# Fitting a nanobody to a polyubiquitin-like protein

The site on this polyubiquitin-like protein from jawed vertebrates poses a mixed chemical problem. Its strands expose hydrophobic side chains, while charged and polar groups lie close by. A binder has to cover the oily surface without stripping water from polar groups that it cannot pair.

Target sequence: MGKIFQVIIYGLRDEKIIIDLGSTEEEMNNTTVLELKTKIVLRLPGNSDSPEDLRLIFANKELKDSAKLSDYQIKDNSVILMILRLPGKN

Starting nanobody: QLQLVESGGGLVQAGGSMRLSCAASGSISDYDMGWHRQAPGKQRELVAAILEEDTDYDDSVKGRFTISRDNTKNTVYLQMNSLKVEDTAVYYCARFDVTPTAYRTYWGQGTQVTVSS

All structures and binding effects here are computed, with none measured in the laboratory. Residues are numbered sequentially along each chain, without an antibody numbering scheme. Each step alters the template, meaning the best design so far, and is compared with it.

## CDR3 and CDR2 against the strands

Step 1 is P100->W. In CDR3, P100 rests against target F58 and A59 and shares a backbone hydrogen bond with target V79. Does the change hurt binding?

Result: Yes, predicted binding suffers, and the template keeps P100. The variant cannot be placed reliably, so its contacts are unknown. Tryptophan may be too bulky, or the loop may need proline's restricted backbone.

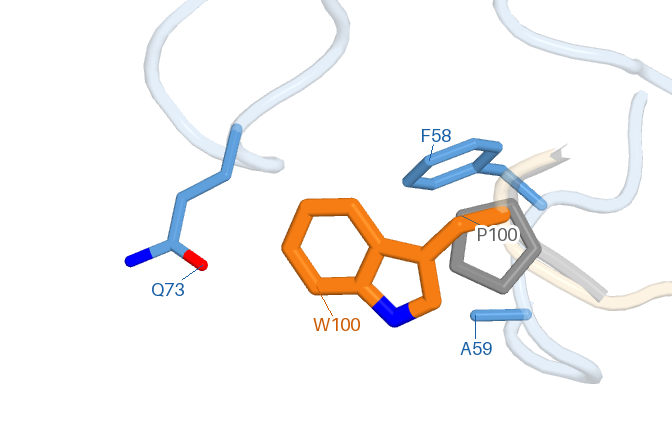
P100->W beside target F58 and A59, with the old side chain gray, the new one orange and target residues blue. Only one of the repeated predictions is pictured each time, with dashes for its possible hydrogen bonds; a bond that most other predictions lack is treated as absent in the text.

Step 2 is L51->Y. This CDR2 leucine lies against target R55 and I57. Is the variant a poorer binder than the template?

Result: No, it is predicted to be equivalent, and the template stands. Tyrosine meets the same two residues, so its ring and hydroxyl seem to add little in this setting.

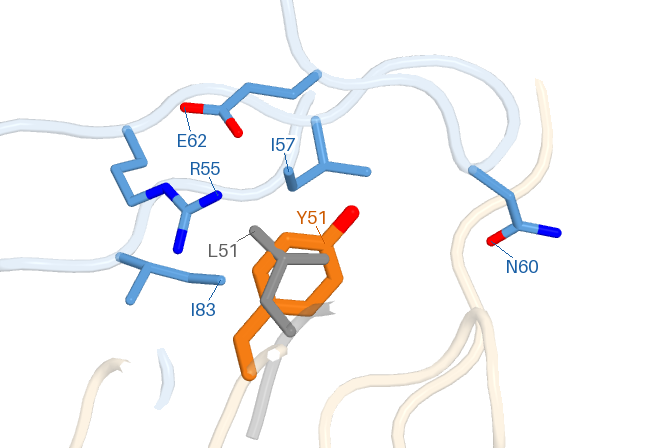
L51->Y near target R55, I57 and I83.

Step 3 is Y103->L. In CDR3, Y103 covers target Y10 and L81. Does the variant retain less affinity than the template?

Result: No, its computed affinity is about the same, and Y103 stays. Leucine reaches both partners, although binder P100 loses touch with target A59. Hydrophobic surface may matter more here than an aromatic ring.

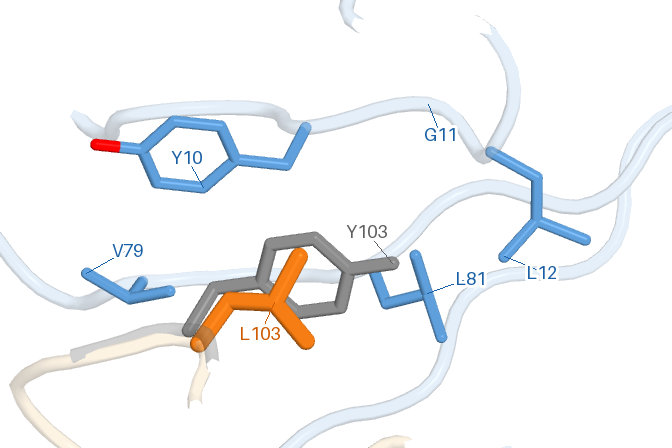
Y103->L beside target Y10 and L81.

Step 4 is D97->T, at a CDR3 aspartate that only grazes target N60. Is this good or bad for binding?

Result: Neither, as predicted binding holds steady, and the template is unchanged. Threonine also just brushes N60. Binder L51 leaves target I57 and binder D58 loses its salt bridge to target R13, suggesting that neither contact is essential.

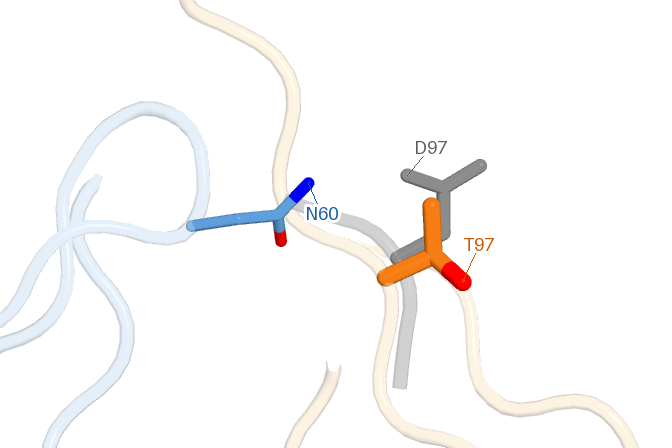
D97->T next to target N60.

Step 5 is P100->V. The proline sits on target F58 and A59, with its backbone bonded to target V79. Does the change hurt binding?

Result: Yes, modelled binding weakens, and proline stays. Again there is no trustworthy pose. Since both compact valine and bulky tryptophan fall short, the loop shape that proline imposes is a likelier explanation than size alone.

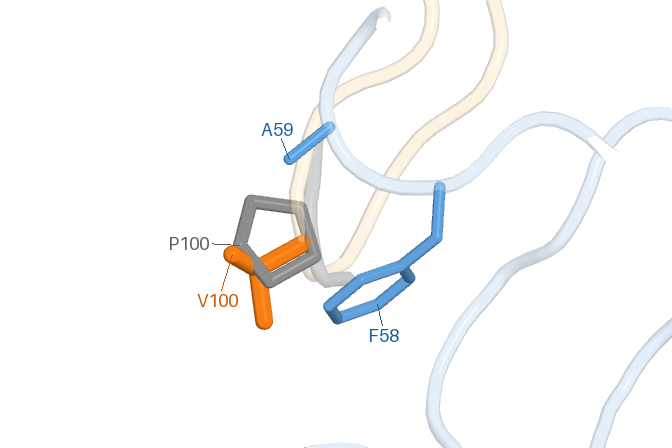
P100->V beside target F58 and A59.

Step 6 pairs D54->R with V98->R. Binder D54 forms a salt bridge with target R55, near the like charge of target E62. Binder V98 touches target L81 and makes a backbone hydrogen bond to target N60. Is the variant a poorer binder?

Result: Yes, it is predicted to be far poorer, and neither change is kept. No dependable pose emerges. Binder R54 could repel target R55, and R98 could force a charge onto hydrophobic surface, but the two effects cannot be separated.

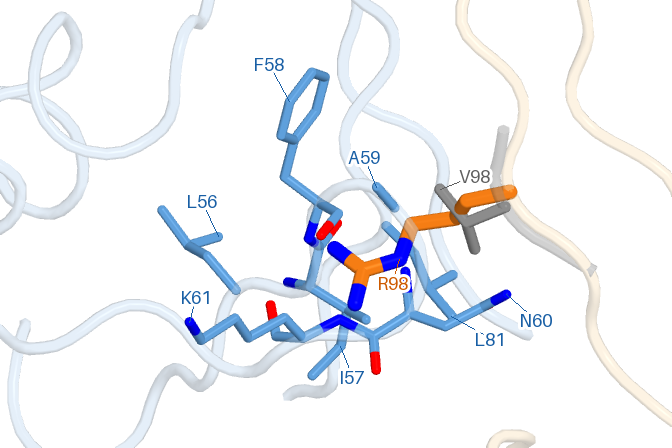
V98->R near target I57, N60 and L81, with the variant laid onto the template's pose.

## Around target N60 and L12

Step 7 is Y31->F. This CDR1 tyrosine makes only glancing contact with target N60. Does the variant retain less affinity?

Result: No, expected affinity is about the same, so the template keeps Y31. Phenylalanine sits more fully against N60 without evident benefit, and the hydroxyl appears dispensable.

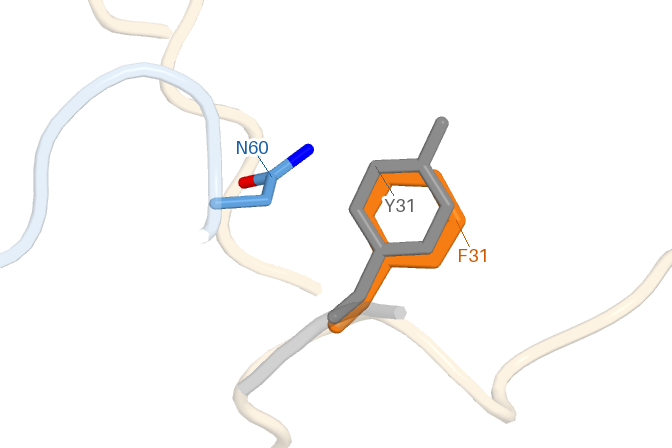
Y31->F next to target N60.

Step 8 is F96->H, at a CDR3 ring that leans on target L12. Is this good or bad for binding?

Result: Good, as predicted affinity rises, and this variant becomes the template. Histidine still meets L12, and binder D56 gains contact with target R85. A smaller, more polar ring may suit this spot, though the contacts do not settle why.

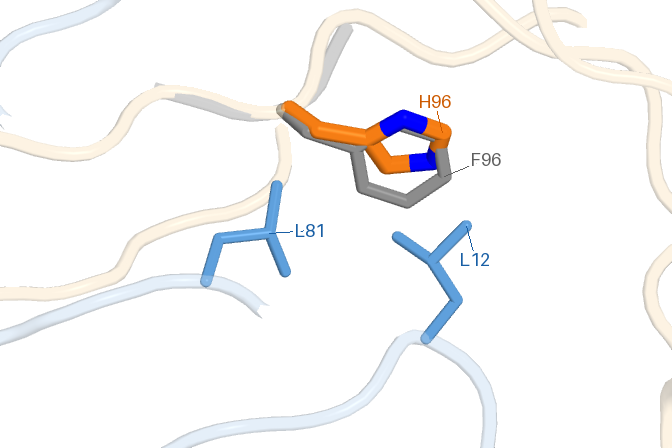
F96->H near target L12 and L81.

Step 9 combines H96->L and T99->V. Binder H96 rests on target L12, while T99 skims target V79. Do the changes hurt binding?

Result: Yes, computed binding falls sharply, and both are dropped. Leucine touches target L12, L81 and I83, and V99 grazes target A59 and V79. Binder V98 trades target V79 for F58, P100 loses target A59, and D32 gains a salt bridge to target R55. CDR3 may be seated less well despite the added contacts, through either change or both.

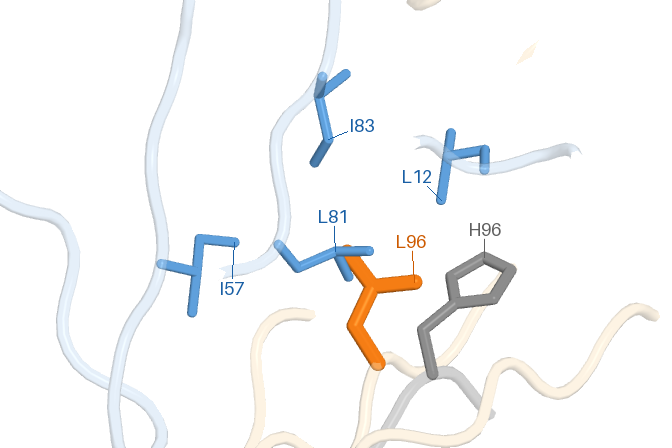
H96->L among target L12, I57, L81 and I83.

Step 10 combines Y31->N and L51->Y. In the current template, Y31 lies against target N60 and L51 against target I57. Is the variant a poorer binder?

Result: No, it is predicted to be better, and both changes enter the template. N31 scarcely reaches N60, while Y51 spans target R55, I57 and I83. Binder D32 gains contact with target L12, and D56 exchanges target R85 for a salt bridge to R13. The broader packing may help, but L51->Y alone is neutral in step 2, on an earlier template, so neither change can take sole credit.

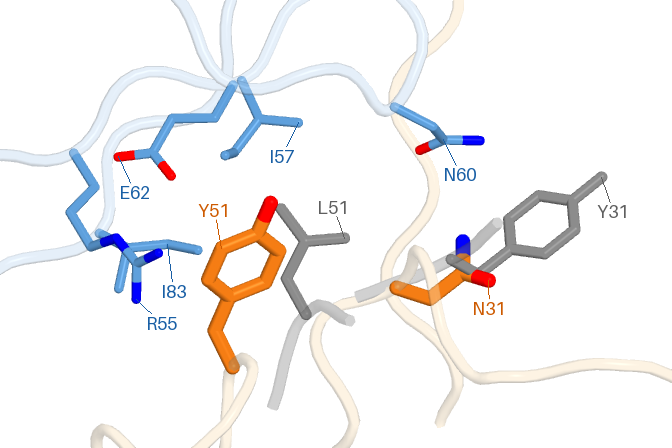
L51->Y and Y31->N with target R55, I57, N60 and I83.

Step 11 is T99->Y. Binder T99 lightly brushes target A59 and V79. Does the variant retain less affinity?

Result: No, modelled affinity is much the same, and T99 stays. Tyrosine only grazes V79, so this side chain probably points mostly away from the target.

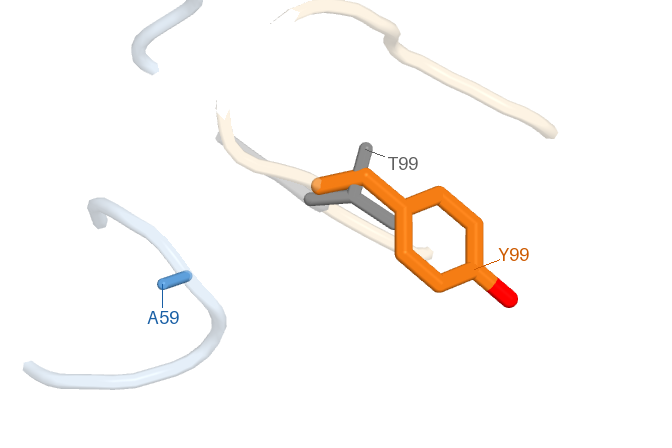
T99->Y near target A59.

## The hydrophobic face and its charged rim

Step 12 is D32->R. This CDR1 aspartate lies against target L12 and I83. Is the change good or bad for binding?

Result: Bad, as predicted binding drops steeply, and the template stands. Arginine keeps L12 and forms a salt bridge with target D14, but the pose shifts. Amid gains elsewhere, binder H96 loses target L12 and V98 loses target I57. Accommodating the long side chain apparently costs more than the salt bridge returns.

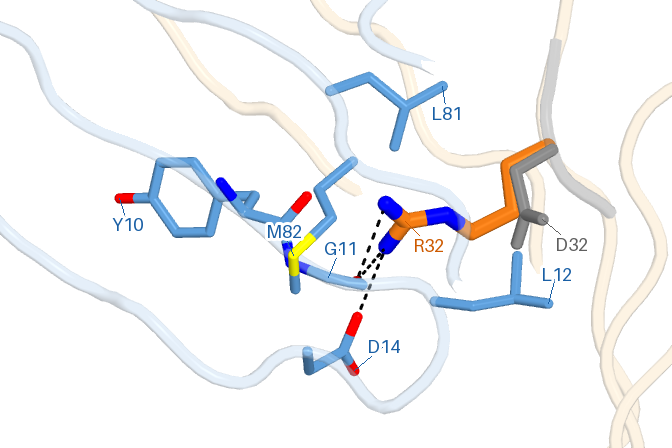
D32->R near target L12, D14 and L81, with the old binder laid onto the new pose.

Step 13 pairs D56->Y with V98->T. Binder D56 forms a salt bridge with target R13, while V98 nestles among target I57, V79, I80 and L81 and bonds through its backbone to N60. Do the changes hurt binding?

Result: Yes, expected binding is far weaker, and neither is kept. Y56 offers R13 a hydrogen bond in place of the charge pair. T98 hydrogen-bonds to the backbone of target A59 and N60 but keeps only L81 as a packing partner. Threonine is about valine's size, so its polarity is one suspect and the lost salt bridge another.

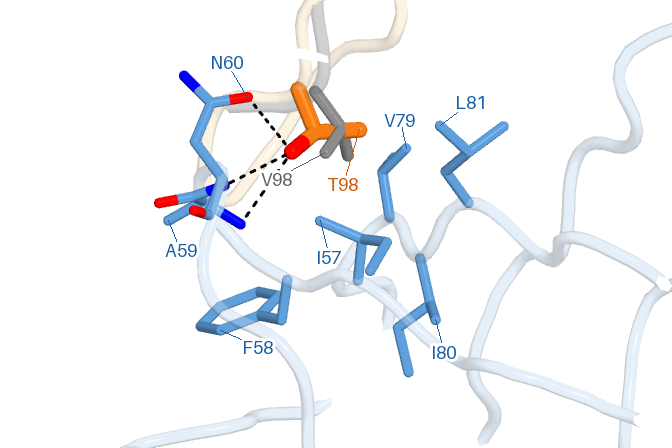
V98->T among target I57, A59, N60, V79 and L81.

Step 14 is D32->F, again replacing the aspartate that touches target L12 and I83. Is the variant a poorer binder?

Result: Yes, it is computed to be much poorer, and the template is unchanged. The ring contacts target I57, L81 and I83 but leaves L12. CDR2 contacts rearrange, breaking the salt bridges from binder E52 to target R55 and from D56 to target R13. The ring may crowd neighbouring Y51, which loses target I83.

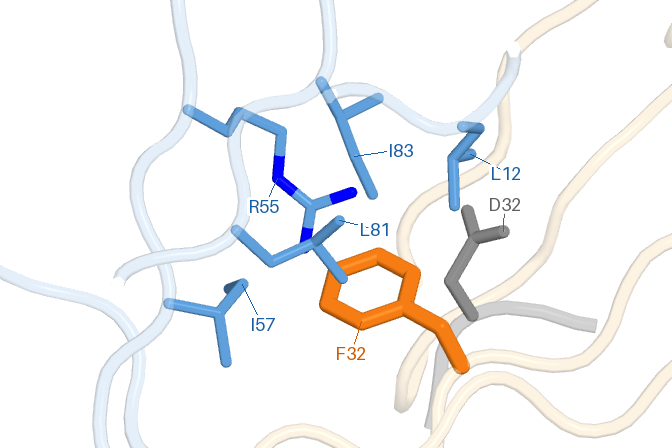
D32->F among target L12, I57, L81 and I83.

Step 15 is Y57->R. The binder's Y57, in CDR2, makes a backbone hydrogen bond to target R13. Does the variant retain less affinity?

Result: Yes, it is predicted to retain less, so Y57 stays. Arginine lacks that bond and merely brushes target L86, although binder D56 gains target R85 and D58 pairs with target R13. Extra positive charge may be unwelcome along this basic rim.

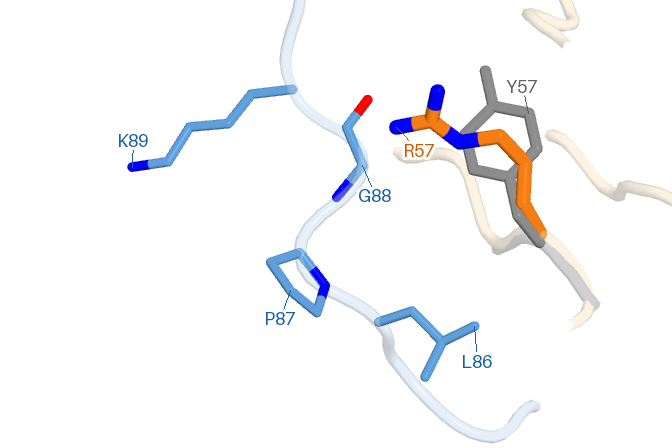
Y57->R near target L86 and K89, with the old binder laid onto the new pose.

Step 16 is D32->V. The template's aspartate sits against target L12 and I83. Is the change good or bad for binding?

Result: Good, as modelled affinity rises, and V32 joins the template. Valine keeps both partners and adds target L81, while binder Y51 gains a backbone hydrogen bond to target R55. Valine probably succeeds by removing a charge from oily surroundings without the bulk of phenylalanine or arginine.

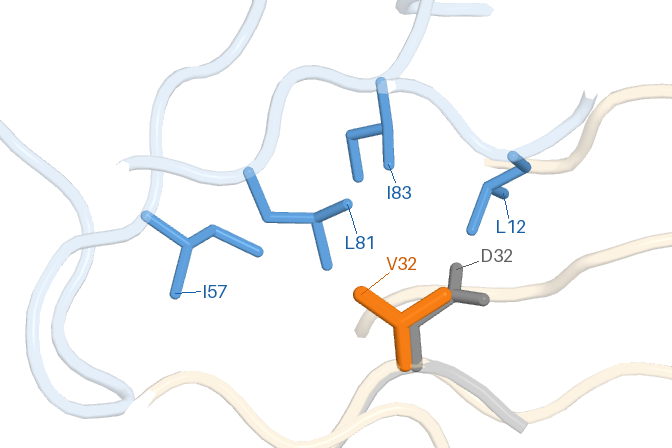
D32->V among target L12, I57, L81 and I83.

## Over target I57 and L81

Step 17 is Y51->H. Binder Y51 lies across target R55, I57, E62 and I83, with a backbone hydrogen bond to R55. Does the change hurt binding?

Result: No, predicted binding is essentially unchanged, and Y51 stays. Histidine keeps I57 and hydrogen-bonds to the backbone of target N60. Binder E52 and D54 each lose a salt bridge while D58 gains one with target R13, so gains and losses may roughly cancel.

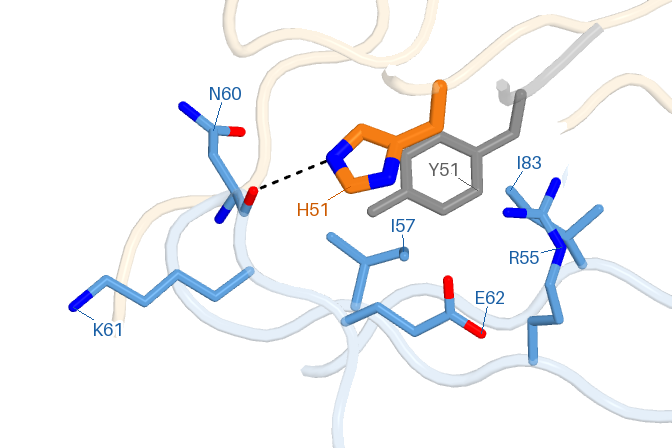
Y51->H near target R55, I57, N60 and E62.

Step 18 is Y103->H, at the tyrosine covering target Y10 and L81. Is the variant a poorer binder?

Result: Yes, it is expected to be far poorer, and Y103 stays. Histidine touches the same residues, and binder T55 even gains a backbone hydrogen bond with target L86, so the contacts do not explain the loss. Since leucine is tolerated in step 3, histidine may be too polar.

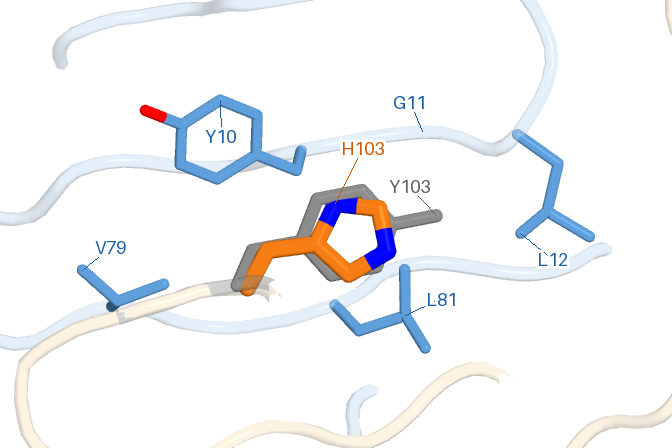
Y103->H beside target Y10 and L81.

Step 19 pairs Y51->I with V98->M. Binder Y51 spans target R55, I57, E62 and I83, while V98 fits among target I57, V79, I80 and L81, with its backbone bonded to N60. Does the variant retain less affinity?

Result: Yes, its computed affinity is far lower, and neither change is kept. I51 holds only target I57. M98 gains target F58 but loses V79 and the bonds to N60, and binder E52 and D56 lose their salt bridges. Methionine's length may lift CDR3, though either change could be responsible.

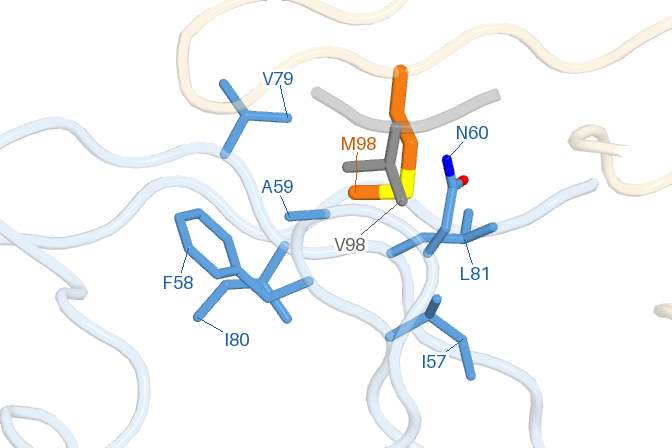
V98->M among target I57, F58, N60, V79 and L81.

## The whole interface

The best design carries Y31->N, D32->V, L51->Y and F96->H. Its interface is modelled with confidence, and it is predicted to bind far better than the start.

Final nanobody: QLQLVESGGGLVQAGGSMRLSCAASGSISDNVMGWHRQAPGKQRELVAAIYEEDTDYDDSVKGRFTISRDNTKNTVYLQMNSLKVEDTAVYYCARHDVTPTAYRTYWGQGTQVTVSS

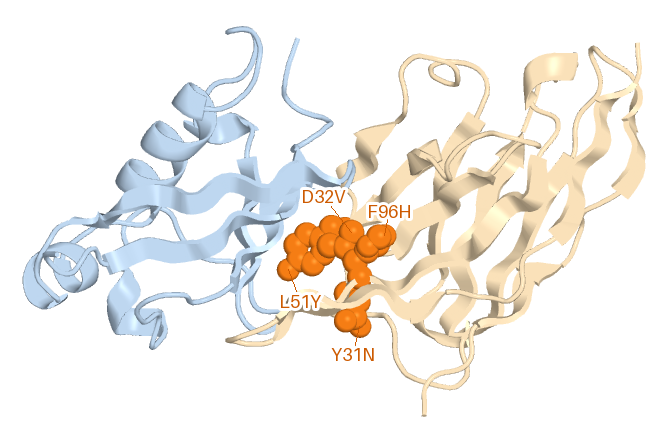
The final complex, with the target pale blue, the binder pale orange and side chains that differ from the start as orange spheres.

The predictions favor compact hydrophobic side chains over target L12, I57, L81 and I83. Valine suits binder position 32, where aspartate does less well and arginine or phenylalanine does far worse. Valine also appears to suit position 98, although its replacements all come paired with other changes. Around this center, the predictions favor proline at 100, histidine over phenylalanine at 96, and tyrosine or leucine at 103. Position 51 accepts leucine, tyrosine or histidine, and the peripheral positions 31, 97 and 99 each tolerate a substitution.

At the rim, the favored design pairs binder E52, D54 and D56 with the target's arginines R55, R85 and R13, and keeps the backbone hydrogen bond from binder Y57. The predictions argue against adding positive charge to CDR2, bulk at 32 or 98, or histidine at 103, and against disturbing the CDR3 backbone where it meets target N60 and V79.